# Reviewing a nanobody interface with a bacterial UBP-type domain

The target is a bacterial UBP-type domain-containing protein, possibly one domain of a longer chain: MSGCSHGATIRSVTPRTIGCEECLEEGQAWFHLRICRECGHVGCCDQSIGKHATAHFHQTGHPIIEGYDPPEGWGWCYVDEVFVELPDQTPQRGPIPRYY

The starting binder is a 121-residue nanobody (VHH): QVQLVESGGGVVQPGRSLRLSCAASGFTSKIYLMGWYRQAPGKQRELVARIKSDGSTTNYADSVKGRFTISRDNSKNTMYLQMNSLKPEDTAVYYCAALWAERGDYAYHYWGQGTQVTVSS

The site centres on the target's aromatic strand residues Trp74, Trp76 and Phe83 and a loop carrying Pro70, Pro71 and Glu72. Binder Tyr32 in CDR1 and Leu99, Ala101 and Ala107 in CDR3 cover the aromatics, while binder Tyr37, Ala97, His109 and Trp111 gather around the prolines. In CDR2, binder Arg50 hydrogen-bonds to the backbone of target Glu72, and binder Lys52 forms a salt bridge with target Glu85. Binder Asp105 and Tyr106 lie against target Asp46, in another loop.

Numbering is sequential along each chain and follows no antibody scheme. All structures and changes in binding are computed predictions, not measurements. Each candidate is made from, and compared with, the best design so far, called the parent.

## CDR3 and the aromatic surface

G104A ranks worse than the starting design. Binder Gly104 has no consistent target contact, yet with alanine the complex cannot be modelled reliably. Contacts do not explain this, although the loop may need glycine's small size or unusual backbone angles.

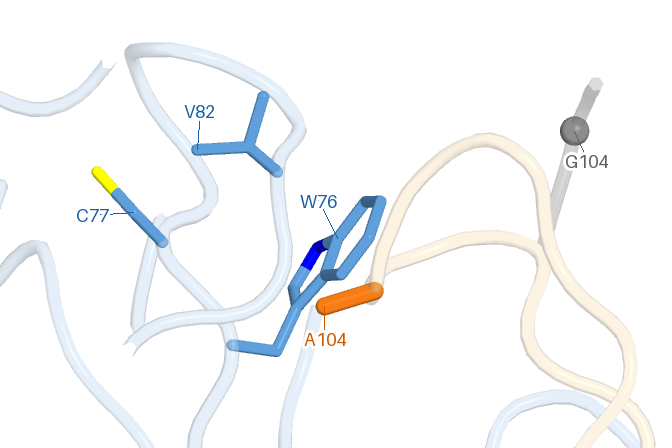
G104A laid onto the parent's pose, with the old side chain in gray, the new one in orange and target Trp76, Cys77 and Val82 in blue. Throughout, dashed lines are the polar contacts of just the one model drawn; only those that persist from model to model count as bonds in the text.

L99K is predicted to weaken binding. Binder Leu99 rests against target Trp74 and Phe83, and the lysine candidate has no dependable binding geometry. Burying a charge against two aromatic rings would probably cost more in lost hydration than it returns.

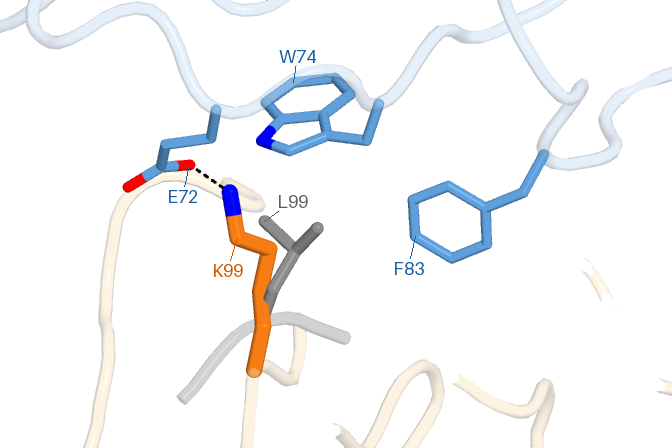
L99K with target Glu72, Trp74 and Phe83.

L99N also ranks lower. Asparagine is close to leucine in size, but it offers a polar amide where target Trp74 and Phe83 previously met hydrocarbon. Its placement is uncertain, though the result suggests that size alone is not enough here.

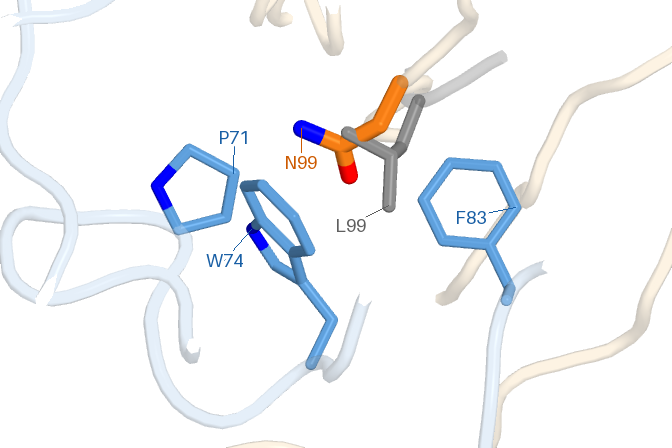
L99N beside target Pro71, Trp74 and Phe83.

For L99Y, the predicted effect is negative. A ring might seem a natural partner for target Trp74 and Phe83, but no trustworthy arrangement replaces leucine's contacts with them. Tyrosine may be too long and rigid for the space, and the starting design remains the parent.

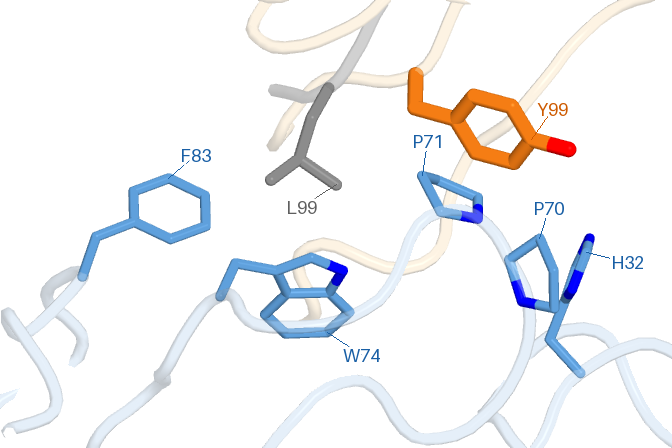
L99Y among target His32, Pro70, Pro71, Trp74 and Phe83.

## The middle of CDR3 and the target's Asp46 loop

D105H is predicted to be harmless, ranking about level with the parent. Binder Asp105 touches target Asp46, bringing two negative charges together, whereas histidine only grazes target Trp76. Relief from repulsion may be offset by the lost packing, and the substitution is not kept.

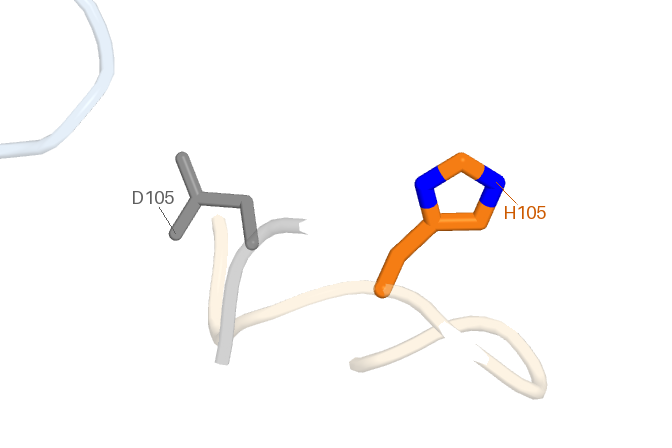
D105H with the parent laid onto the new pose and no target residue near enough to draw.

Y106D ranks better and becomes the parent. Binder Tyr106 lies against target Asp46, while the aspartate makes only marginal contact with target Gln47. Elsewhere, binder His109 gains a hydrogen bond to the backbone of target Pro70, and binder Leu99 trades target Phe83 for Pro71. An extra acid near Asp46 is not an obvious gain, so the benefit may come from the loop settling differently without the bulky ring.

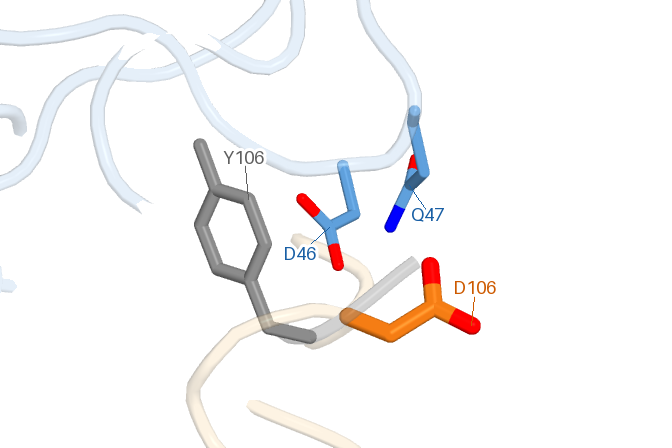
Y106D with target Asp46 and Gln47, the earlier binder laid onto the new pose.

G104P ranks far worse. In the new parent, the backbone of binder Gly104 hydrogen-bonds to target Arg34. Proline instead sits against target Trp74 and Trp76, and two neighbouring links disappear: the salt bridge from binder Arg103 to target Glu81, and the backbone hydrogen bond between binder Asp105 and target Asp46. Binder Leu99 shifts from target Pro71 back to Phe83, and binder Lys52 gains packing against target Glu85. Proline's constrained backbone probably reshapes the loop, at a cost the added packing cannot repay.

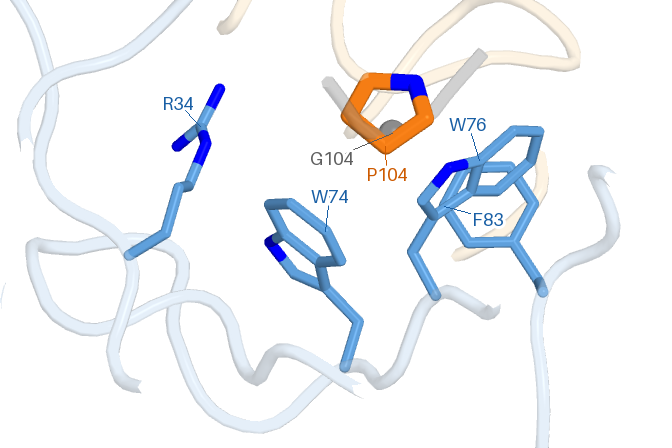
G104P with target Arg34, Trp74, Trp76 and Phe83.

## Around the target's proline loop, Trp74 and Phe83

R50N is predicted to be harmful. Binder Arg50 hydrogen-bonds to target Gln89 and to the backbone of target Glu72, while asparagine scarcely reaches Glu72. The amide can donate hydrogen bonds too, but it appears too short to bridge these partners.

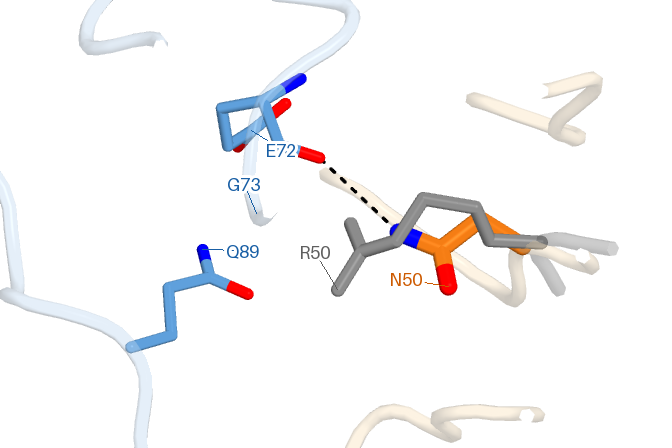
R50N near target Glu72, Gly73 and Gln89.

L99Q has a strongly negative predicted effect. In this parent, binder Leu99 contacts target Pro71 and Trp74, and with glutamine the model finds no convincing complex. As with asparagine, a polar amide seems a poor match for this nonpolar surface.

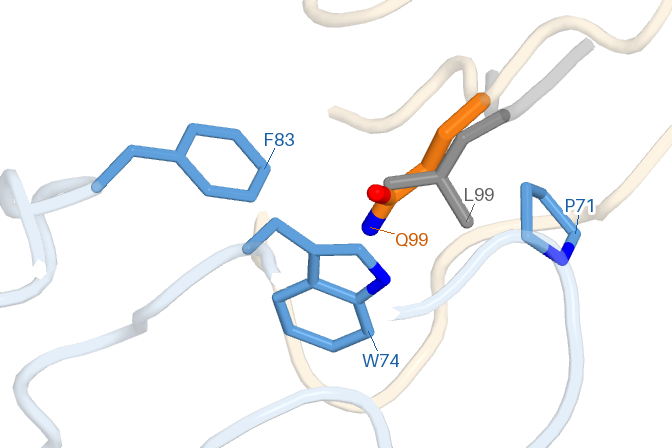
L99Q with target Pro71, Trp74 and Phe83.

Y32W ranks far lower than the parent. Binder Tyr32 leans on target Phe83, and the tryptophan candidate cannot be placed with confidence. The larger ring system may not fit, a reminder that exchanging one aromatic for another is not always conservative.

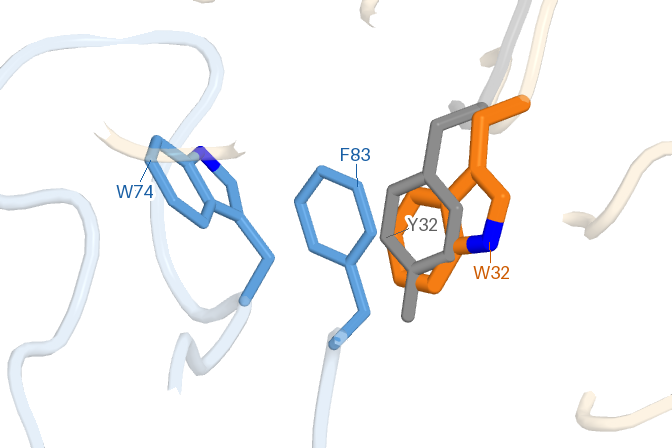
Y32W beside target Trp74 and Phe83.

L99W is predicted to weaken binding greatly. Leucine's packing against target Pro71 and Trp74 gives way to an unresolved interface. Tryptophan offers plenty of nonpolar surface, so this result, together with the earlier replacements, suggests that binder position 99 is sensitive to shape as well as polarity.

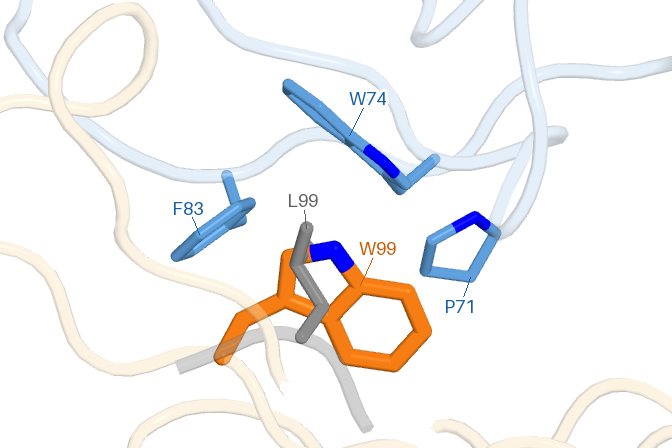
L99W among target Pro71, Trp74 and Phe83.

L33I ranks worse. Both residues at this CDR1 position contact target Trp74. Elsewhere, binder Asp105 gains packing against target Asp46, and binder Ala101 loses its contact with target Phe83. Isoleucine branches closer to the backbone and may nudge its neighbours, but the contacts give no clear cause.

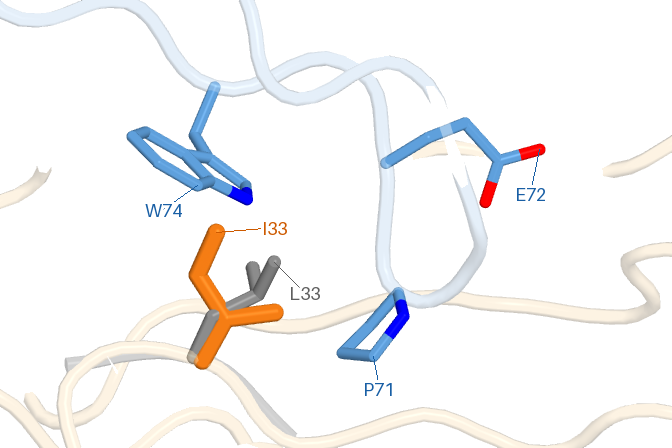
L33I with target Pro71, Glu72 and Trp74.

## Along CDR3, from the prolines to Gln47 of the target

G104Y is predicted to be very harmful. The parent's Gly104 makes its backbone hydrogen bond to target Arg34, whereas the tyrosine candidate yields no credible structure for the complex. As with alanine and proline, the likely problem is too little room or too little backbone freedom.

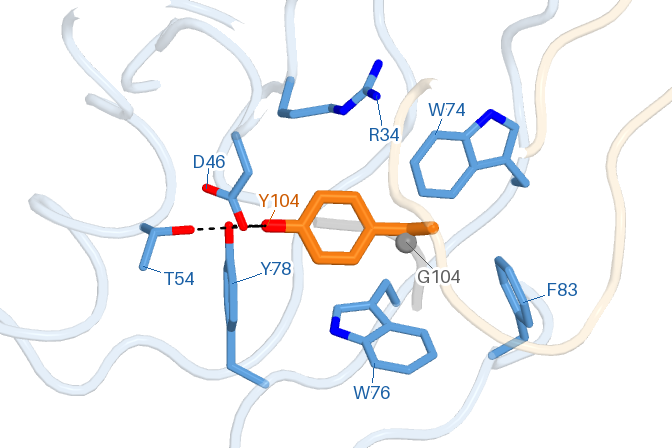
G104Y with nearby target residues including Arg34, Asp46, Trp74, Trp76 and Tyr78.

A97I ranks lower. At the base of CDR3, alanine and isoleucine both touch target Pro71, so the extra bulk finds no new partner. Further along, a backbone hydrogen bond to target Gln47 passes from binder Ala107 to Asp106, which suggests that the larger side chain displaces the loop.

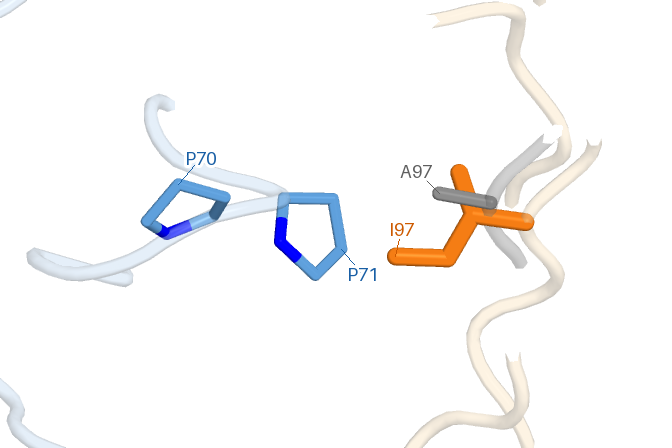
A97I beside target Pro70 and Pro71.

A101G is predicted to strengthen binding, and it joins Y106D in the parent. Binder Ala101 rests on target Phe83, which glycine hardly contacts, but binder Leu99 moves from target Pro71 onto that ring. Binder Asp105 also gains packing against target Asp46, and the backbone of binder Asp106 gains a hydrogen bond to target Gln47. Glycine may let CDR3 seat with less strain. Each of these new contacts also appears in a lower-ranked candidate, so none explains the gain alone.

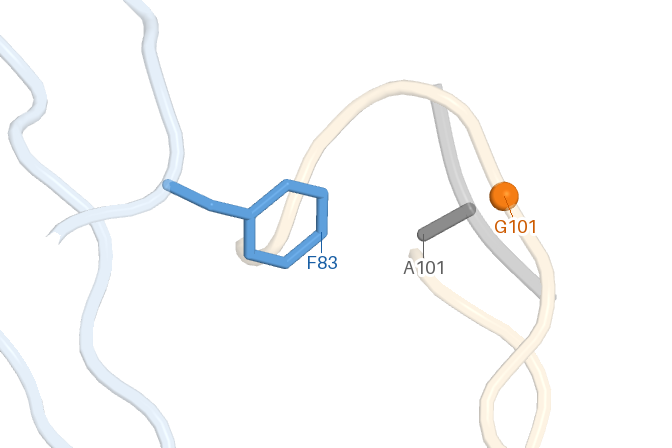
A101G next to target Phe83.

G104Y, repeated on the Y106D+A101G parent, again ranks far worse. Binder Gly104 still bonds through its backbone to target Arg34, and tyrosine again leaves the binding mode uncertain. Any flexibility gained at binder position 101 does not appear to make room for a ring here.

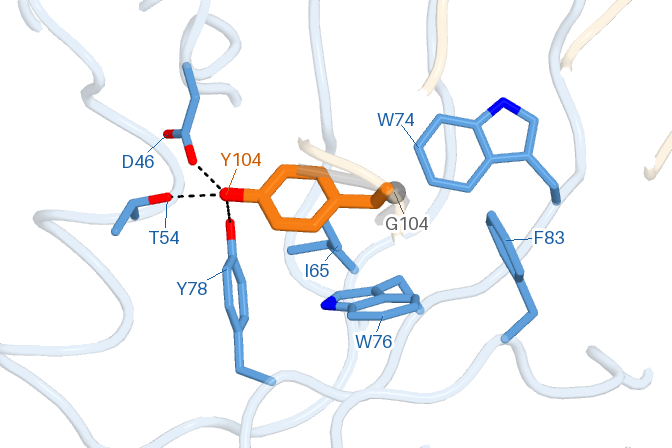
G104Y with nearby target residues including Thr54, Ile65, Trp74, Trp76 and Phe83.

L99Y, repeated on the same parent, has a large negative predicted effect. Binder Leu99 now lies against target Trp74 and Phe83, and no reliable contacts can be assigned to tyrosine. The preference for leucine thus survives the changes elsewhere in CDR3.

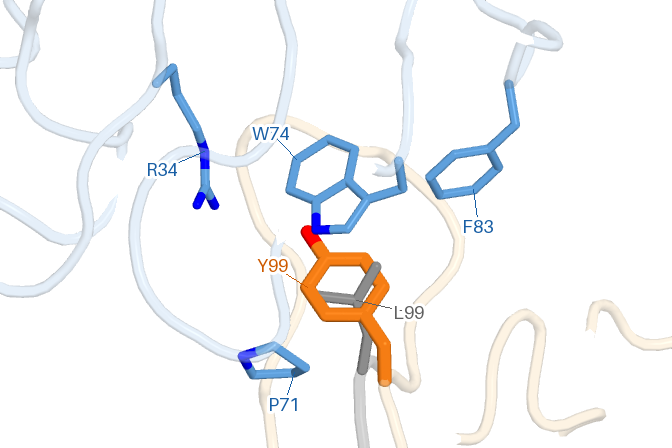
L99Y with target Arg34, Pro71, Trp74 and Phe83.

Y108R is predicted to be helpful and is carried forward. Tyrosine and arginine at this binder position both lie against target Gln47, so the contacts do not account for the difference. One possibility is that a positive charge suits a neighbourhood containing target Asp46 and binder Asp105 and Asp106, although Arg108 forms no modelled salt bridge with the target.

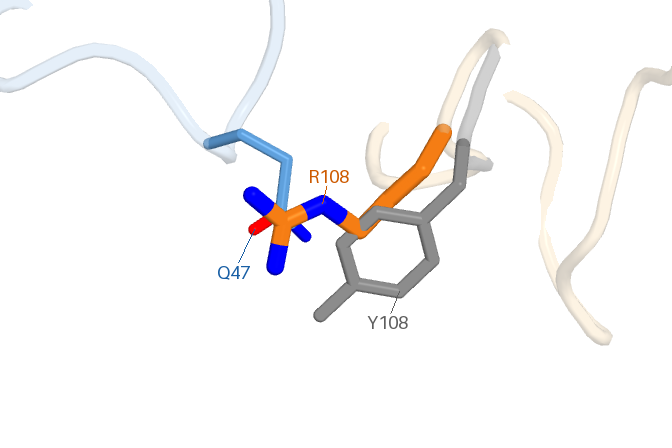
Y108R beside target Gln47.

## The whole interface

The best design is A101G+Y106D+Y108R, which ranks far better than the start and has a confidently predicted interface: QVQLVESGGGVVQPGRSLRLSCAASGFTSKIYLMGWYRQAPGKQRELVARIKSDGSTTNYADSVKGRFTISRDNSKNTMYLQMNSLKPEDTAVYYCAALWGERGDDARHYWGQGTQVTVSS

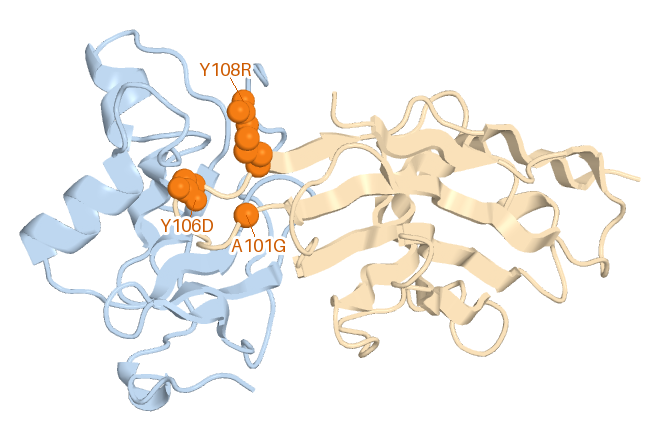
The whole complex, with the target in pale blue, the binder in pale orange and A101G+Y106D+Y108R as orange spheres.

The predictions favor closely fitted nonpolar contacts over the target's aromatics and prolines. Binder Leu99 spans target Trp74 and Phe83, supported by binder Leu33 on the first ring and Tyr32 on the second. Binder Tyr37, Ala97, His109 and Trp111 surround target Pro71, though of these only Ala97 is tested by substitution.

Around this core, the favored polar contacts use long basic side chains: binder Arg50 reaches target Glu72 and Gln89, while the untested binder Lys52 and Arg103 pair with target Glu85 and Glu81. The CDR3 backbone also takes part, with binder Gly104 and Ala107 bonding to target Arg34, and binder Asp105 and Asp106 to target Asp46 and Gln47.

In the binder, the predictions favor glycine at 101 and 104, and aspartate at 106 and arginine at 108 over tyrosine, while 105 accepts aspartate or histidine in the starting background. They argue against charged, polar or aromatic replacements for Leu99, added bulk at 32 or 97, isoleucine at 33, a short side chain at 50, and giving up the glycine at 104.